# Reading a nanobody interface, side chain by side chain

The surface this nanobody covers is built mostly from strands and their adjoining loops, and it mixes nonpolar side chains with acidic and basic ones. It belongs to a DUF3598 domain-containing protein from Synechococcales. All complexes here are modeled, and every binding outcome is a prediction drawn from them, not a measurement.

Target sequence: MPSSNRRANLLDHNAGHWEGSFIRLDGQGLESERFGTRLHVQELDGQIEAALTYLNTGKVATMRFVDPPDLMTISPEGHWSLGPDKTGPWPAVMELCLVDGERRRRVVVRHGAERLESVVVVVEARPGVADPAPAQPLRAVLVEGDEAPASCSWQLTADLTLTTALERRFGDPLAVKLCWQPEPGRRLVIERGYGANGLPQAQPAVLARLDHLGPKPW

Starting nanobody: QVQLAETGGGLVQPGGARTLSCAASESIDDFFWIGWYRQAPGKPRELVAEIDFDDFLIYGDSLKGRFTISRDNAANTVNLQMNNLAPEDTALYYCNAFNFGYTHFKFYWGQGTQVTVSS

The predicted pose of the binder on its target:
Amino acid sequence: MPSSNRRANLLDHNAGHWEGSFIRLDGQGLESERFGTRLHVQELDGQIEAALTYLNTGKVATMRFVDPPDLMTISPEGHWSLGPDKTGPWPAVMELCLVDGERRRRVVVRHGAERLESVVVVVEARPGVADPAPAQPLRAVLVEGDEAPASCSWQLTADLTLTTALERRFGDPLAVKLCWQPEPGRRLVIERGYGANGLPQAQPAVLARLDHLGPKPW
Amino acid sequence: QVQLAETGGGLVQPGGARTLSCAASESIDDFFWIGWYRQAPGKPRELVAEIDFDDFLIYGDSLKGRFTISRDNAANTVNLQMNNLAPEDTALYYCNAFNFGYTHFKFYWGQGTQVTVSS
């Protein structure tokens, strides 16, 4: 897609204000901390500015760019992923976001050299929209299924599932898939992956799907 | 470009103590994560300690109690206090930082500082 479409797709669905909760899970899926956030994404003087306020400390982290970086995947519906230019024998971080109108779900997934180390689950909605965070403490539940043998699925909330490797070795492919069912009969999916050589899969897939008939995932 | 510089390595006696410092080219409050990893010969890099996005402290397995990470905003450094050092703590110690941002979306690494605990 042309870069102007990517910029418009990002801003059309992600710009403005978001309020939410950041919920950190350790490598065993257990909540270790939680805090509220406020995010403002706007276009200023030809730049996109994302200003994230951590409500527990008042610190503000600001990211600015003219165009979304090439490493960022953005669908026409405004779903996006971000991650490194390559993976290696060092930790890797991926961020995936699914957007549904006035609500969105993000994960920040860190794999260490040998295992999944943490997952931050981010539950966000526009100001004034009811979208309560899950009950504290959050505990990810291992989901039995027909996933690939190297991957496991964690149910993060009643409507949100993360699929990724729990154990990792340098030289193995590495991927993160996020699936969100914001309402019955509608399922959104995004995935980001890296091959055995550590390079991004040539076409990182962003899938947004409606369930046709059943509770069968993905 | 983010630059990280480690100091404080060197030779130490068993049971000794040492403080490592990581100076950053940007404010240490701007990173989502900043902390320390280490790599002993023939082993993968492993987490030693880090300060997370809300000032939460995380330590690698079996290192809590002996190692303490702290922030020094006046010096703009992240410090690792290591106590009761043993030969198995011999490693190259790396400062590491991560930030959200298109220019910073990866882990940034210093060059490392060697800590050698004499046998």

Residues are numbered sequentially along each chain, not by an antibody scheme. Every substitution is in the binder, and each mutant is built from and compared with the reference, the best design so far.

## 1. What do Tyr102Lys and Phe105Asn do?

This mutant ranks lower. In the binder's CDR3 loop, Tyr102 rests against target Phe65 and Pro69, while Phe105 covers Leu82, Gly83 and Val93 through Glu95. Polar replacements probably suit these largely nonpolar spots poorly, though the mutant has no reliable pose to inspect.

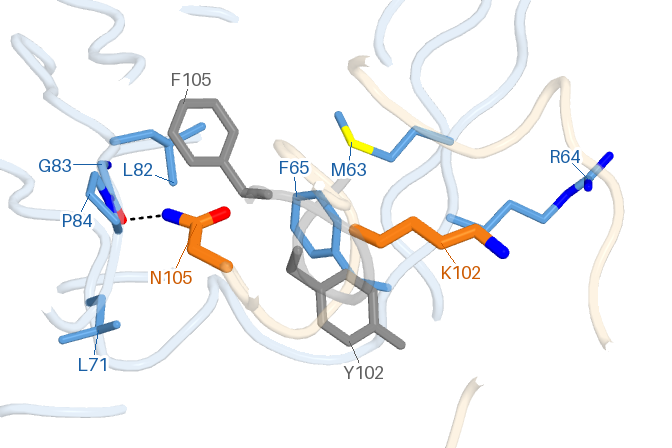
Phe105Asn and Tyr102Lys with target Phe65, Leu82 and Gly83; old side chains are gray, new ones orange and target residues blue. In every panel, a dashed line is a polar contact in that particular model; the text goes by what most predictions agree on, which may be fewer bonds.

## 2. How does Phe56Val fare with Phe100Pro?

Predicted binding is weaker. Phe56 in CDR2 lies against target Glu33, and Phe100 in CDR3 against Glu95 and Val108. Both rings go, and proline also constrains the backbone. Either change could explain why the model cannot place this mutant confidently.

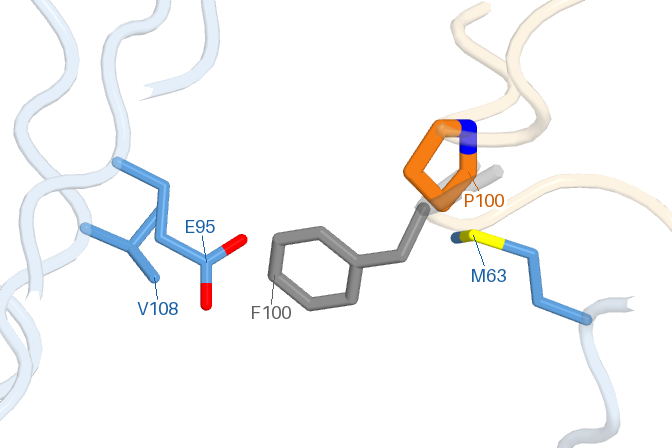
Phe100Pro with target Met63, Glu95 and Val108.

## 3. Does Gly101Glu make a difference?

It is predicted to be harmless, ranking about level with the reference, which stays. This CDR3 glycine only grazes target Met63, and glutamate finds no lasting partner. Binder Phe32 loses touch with target Phe22, and Phe105 with Met94, at no evident cost.

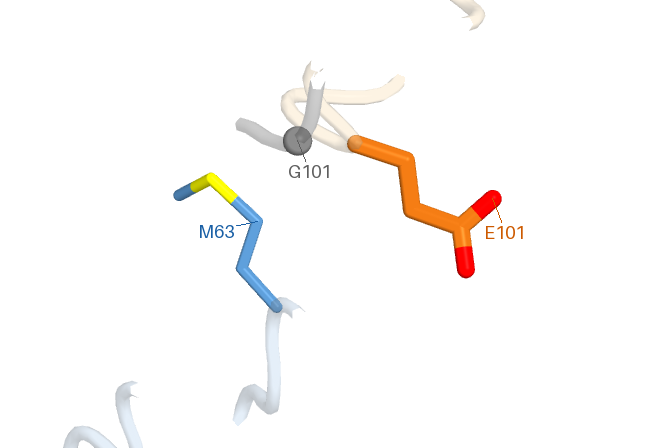
Gly101Glu with target Met63.

## 4. What comes of Phe98Met and Phe107Tyr?

The pair is predicted to be harmful. Both CDR3 rings touch target Val93, and Phe107 also meets Pro91 and Arg110. Losing one ring or adding a hydroxyl to the other may disturb this shared patch, but the pose is too uncertain to tell.

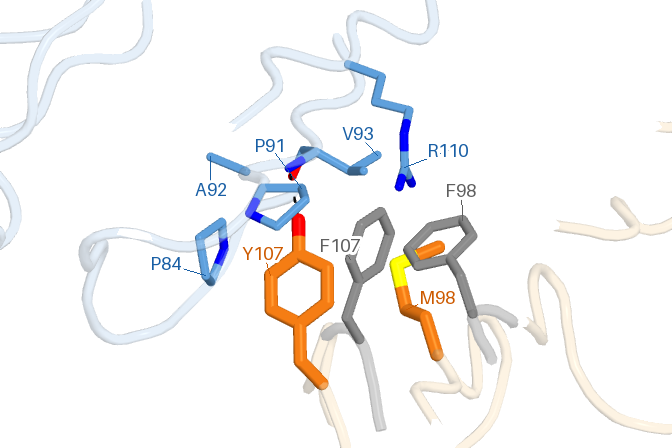
Phe107Tyr and Phe98Met with target Pro91, Val93 and Arg110.

## 5. What about Phe53Arg with Phe100Val?

The mutant is predicted to bind worse and has no dependable pose. Phe53 in CDR2 nestles against target Phe35 and Tyr54. A charge may be unwelcome there, though shrinking Phe100 could also be responsible.

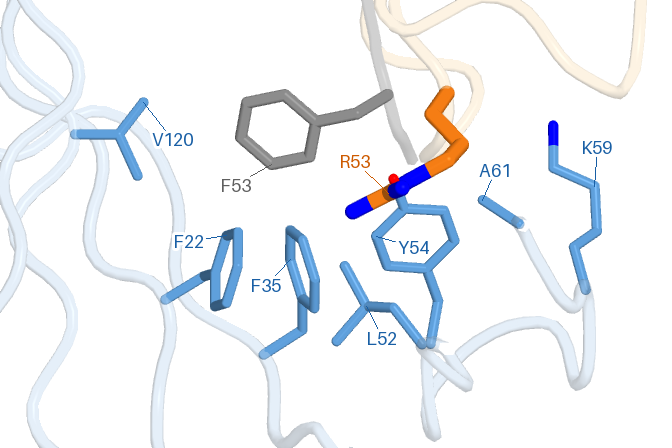
Phe53Arg, overlaid on the earlier design's pose, with target Phe35, Tyr54 and Lys59.

## 6. Where do Phe53Thr and Phe107Leu lead?

They lead to a lower rank. The binder gives up its rings at target Phe35 and Tyr54 and at Pro91, Val93 and Arg110. Smaller side chains plausibly cover less of both patches, and no convincing complex emerges.

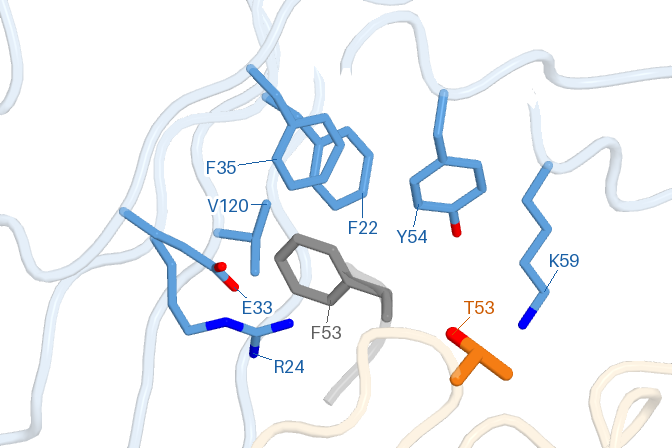
Phe53Thr with target Phe22, Phe35 and Tyr54.

## 7. What happens with Asp54Lys?

Predicted binding weakens. Binder Asp54, in CDR2, touches target Phe35 and sits near the like-charged Glu33, so reversing its charge looks attractive. Yet the pose becomes uncertain, suggesting that this one repulsion is a poor guide to the position.

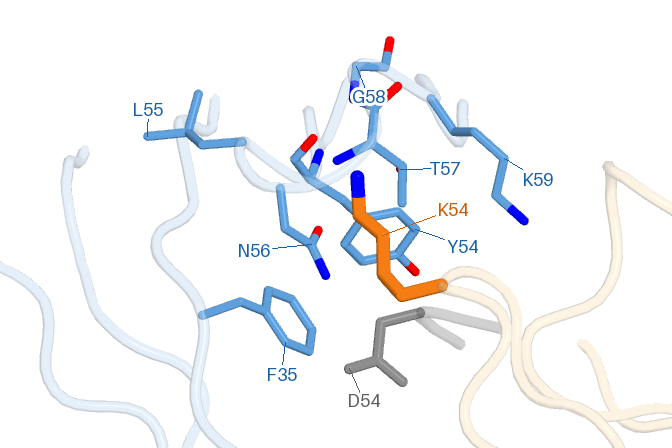
Asp54Lys, overlaid on the earlier design's pose, with target Phe35, Tyr54 and Asn56.

## 8. How do Phe53Ala and Ile58Ala compare?

They rank below the reference, without a trustworthy pose. Ile58 in CDR2 merely brushes target Arg24, so losing the ring against Phe35 and Tyr54 is the likelier cause, although the pair cannot prove it.

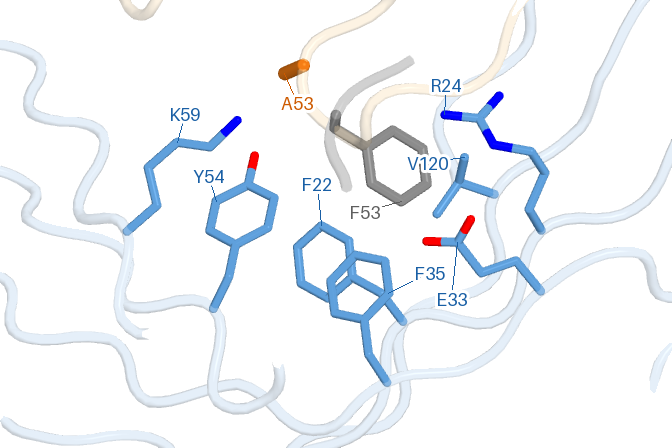
Phe53Ala with target Phe35 and Tyr54.

## 9. What follows from Glu50Arg and Phe56Gly?

This mutant is predicted to bind worse. Glu50 in CDR2 forms salt bridges with target Arg24 and Arg110, where another arginine would be expected to repel. Glycine also removes the ring beside target Glu33. The model settles on no clear arrangement.

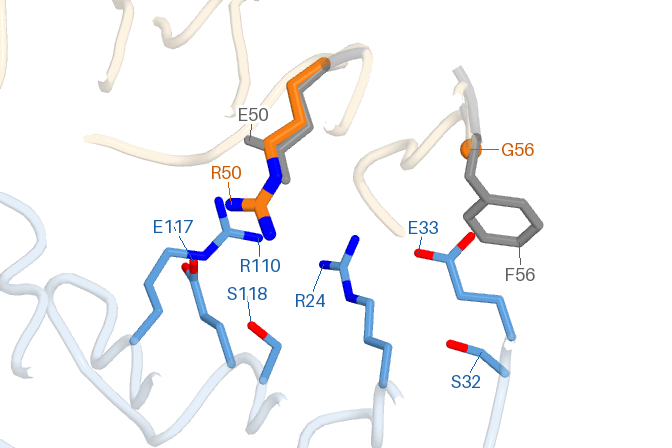
Glu50Arg and Phe56Gly, overlaid on the earlier design's pose, with target Arg24, Glu33 and Arg110.

## 10. What is the effect of Asp54Tyr?

It is predicted to be harmful. Tyrosine removes the charge near target Glu33 and offers Phe35 an aromatic partner, yet gives no reliable pose. As with lysine, the side chain may be too large, or the acid may be missed.

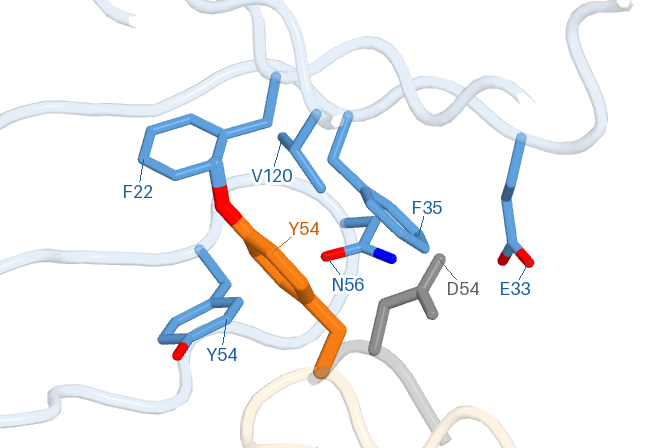
Asp54Tyr with target Glu33, Phe35 and Tyr54.

## 11. What do Thr103Ala and Phe105Tyr bring?

The mutant ranks higher and becomes the reference. Neither residue at CDR3 position 103 holds a steady contact. Tyr105 keeps target Leu82 and Gly83 but loses Val93 through Glu95 in this model. The contacts do not explain the gain, and neither substitution can claim it alone.

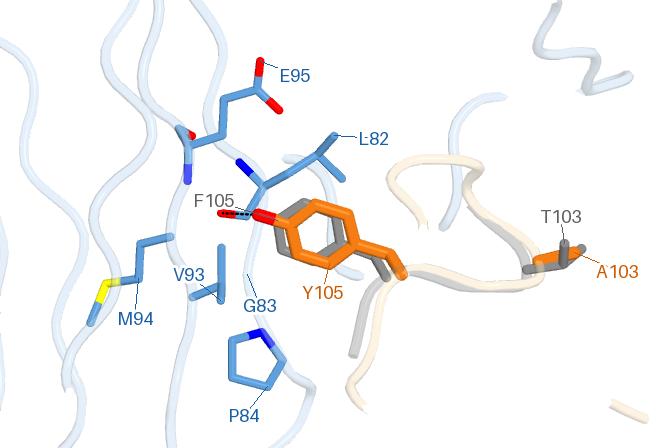
Phe105Tyr and Thr103Ala with target Leu82, Gly83 and Glu95.

## 12. How does Asp54Glu perform?

Predicted binding is weaker, and the pose is unresolved. In the reference, Asp54 now also hydrogen-bonds to target Asn56. Glutamate keeps the charge but adds a carbon, so aspartate's short reach seems to matter.

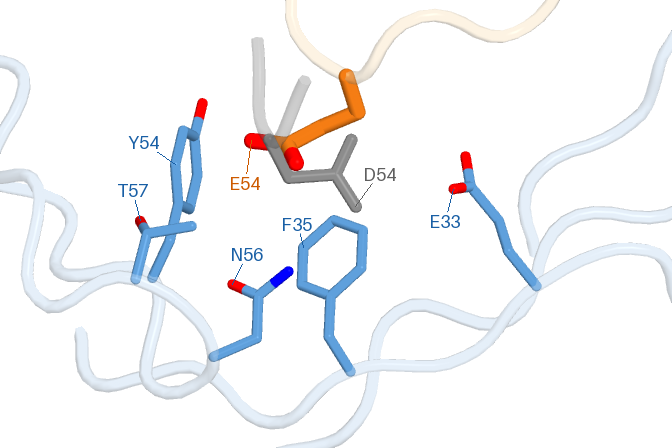
Asp54Glu with target Glu33, Phe35 and Asn56.

## 13. What does Phe56Tyr change?

This mutant ranks far higher and takes over as the reference. The ring still lies along target Ser32 and Glu33, now also meets Arg24, and hydrogen-bonds to the Ser32 backbone. The added hydroxyl plausibly anchors CDR2 at no cost in packing. Elsewhere, binder Phe53 gains target Val60, Asp54 gains Tyr54, and framework Asp61 forms a salt bridge with Arg115.

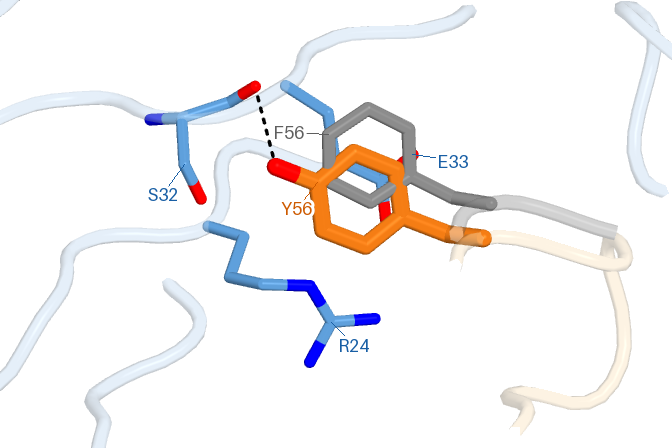
Phe56Tyr with target Arg24, Ser32 and Glu33.

## 14. And Phe53Met?

Predicted binding is much weaker. Phe53 touches target Tyr54, Lys59, Val60 and Ala61, whereas methionine keeps only Tyr54 and the backbone hydrogen bond to Lys59. Framework contacts with target Glu114 and Glu117 also vanish. This lone substitution suggests that the site needs a broad ring, beyond mere hydrophobicity.

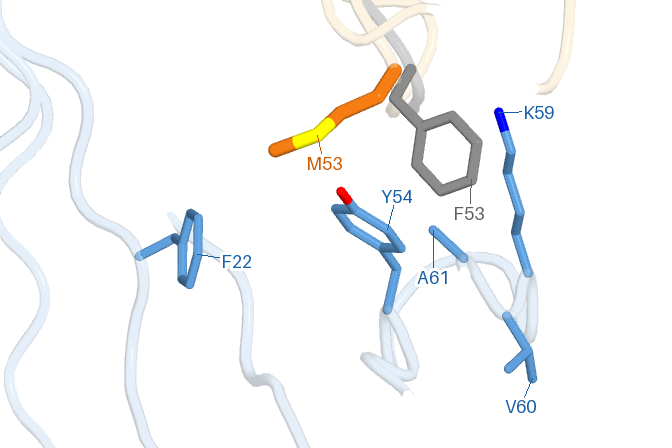
Phe53Met with target Tyr54, Lys59, Val60 and Ala61.

## 15. What results from Ile58Arg and Gly101Asn?

The mutant is predicted to bind far better, making it the new reference. Where isoleucine skimmed target Arg24, Arg58 forms a salt bridge with Glu117, despite the nearby positive Arg110. Asn101 has no steady partner. Binder Phe32 gains target Ala61 and Met63, and Asp52 rests against Arg24, while Tyr56 loses its packing with Ser32. The salt bridge is a plausible cause, but it is not tested alone.

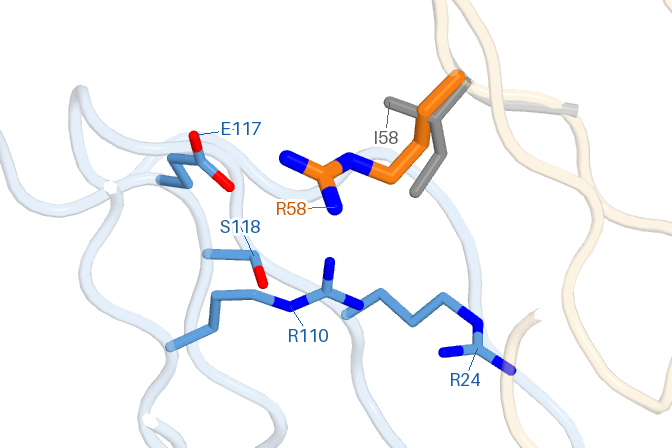
Ile58Arg with target Arg24, Arg110 and Glu117.

## 16. How do Asp55Gly and Phe107Leu turn out?

They rank far lower. Glycine removes a CDR2 salt bridge to target Lys59. Leu107 keeps Pro91 and gains Trp90 but loses Val93 and Arg110. The packing just gained by binder Phe32 and Asp52 disappears too, and new contacts from Asp29 and Tyr102 apparently cannot compensate.

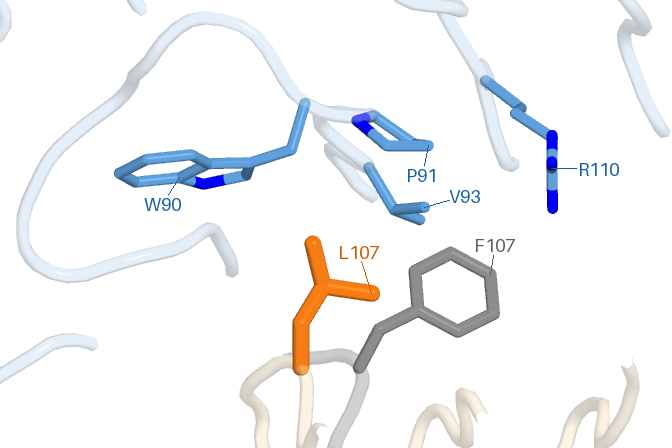
Phe107Leu with target Trp90, Pro91, Val93 and Arg110.

## 17. What does Asp54Tyr do alongside Ala103Met?

The combination is predicted to be very harmful. Ala103 hardly reaches the target, whereas Met103 meets Met63, Phe65, Pro69 and Leu82. The new tyrosine gains target Phe22 but forfeits aspartate's salt bridge to Arg24 and hydrogen bond to Asn56. Binder Phe32 and Tyr37 also lose contacts. Since Asp54Tyr ranks lower alone, it is the likelier culprit.

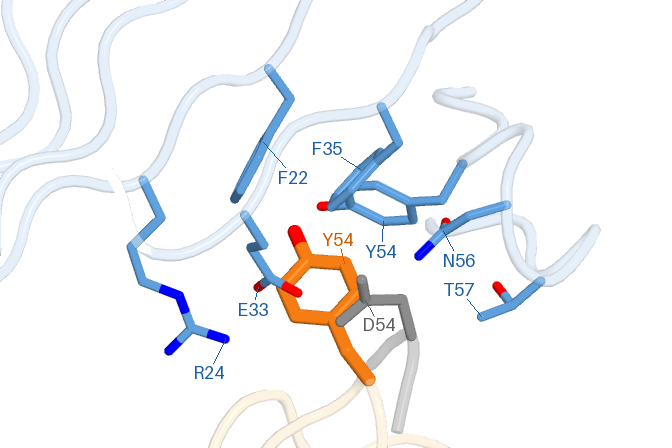
Asp54Tyr with target Phe22, Arg24, Phe35 and Asn56.

## 18. What about Tyr105Leu?

It ranks far lower, with no credible pose. In the reference, Tyr105 spans target Leu71, Leu82, Gly83 and Val93 through Glu95, and hydrogen-bonds to Glu95. Leucine offers neither the flat ring nor the hydroxyl, which probably accounts for the drop.

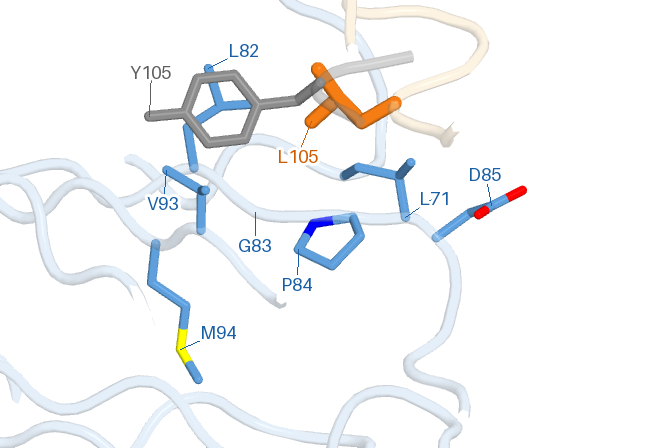
Tyr105Leu with target Leu71, Leu82, Gly83 and Val93.

## What this target asks of a binder

The best design is mutant 15, carrying Phe56Tyr, Ile58Arg, Gly101Asn, Thr103Ala and Phe105Tyr. It ranks far above the start, and its interface is modeled with confidence.

Final nanobody: QVQLAETGGGLVQPGGARTLSCAASESIDDFFWIGWYRQAPGKPRELVAEIDFDDYLRYGDSLKGRFTISRDNAANTVNLQMNNLAPEDTALYYCNAFNFNYAHYKFYWGQGTQVTVSS

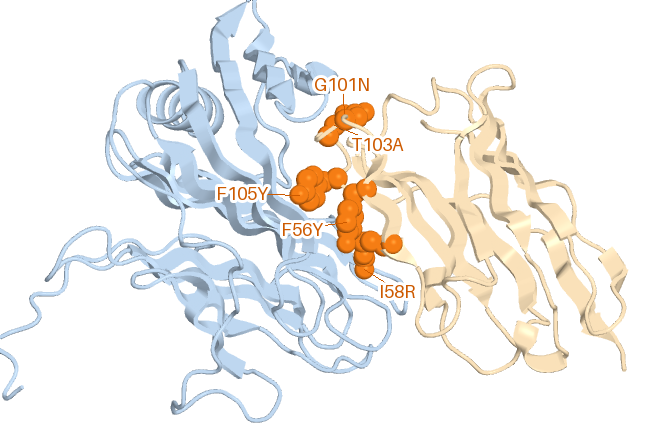
The final complex, with the target pale blue, the binder pale orange and side chains that differ from the start as orange spheres.

The predictions favor aromatic rings at the main contacts: binder Phe53 against target Tyr54 and Lys59 through Ala61, Tyr56 hydrogen-bonded to Ser32, and Tyr105 over Leu82 and Val93, reaching Glu95. Binder Phe98, Phe100 and Phe107 also look worth keeping, though they are only changed in pairs.

Around the rings, the models favor matched charges: binder Asp52 and Asp54 with target Arg24, Glu50 with Arg110, Asp55 with Lys59, and Arg58 with Glu117. Position 101 appears tolerant.

The predictions argue against trading these rings for smaller or aliphatic side chains, and against enlarging Asp54, even to glutamate. Added hydrophobic contact is unlikely to help if it costs well-placed polar bonds.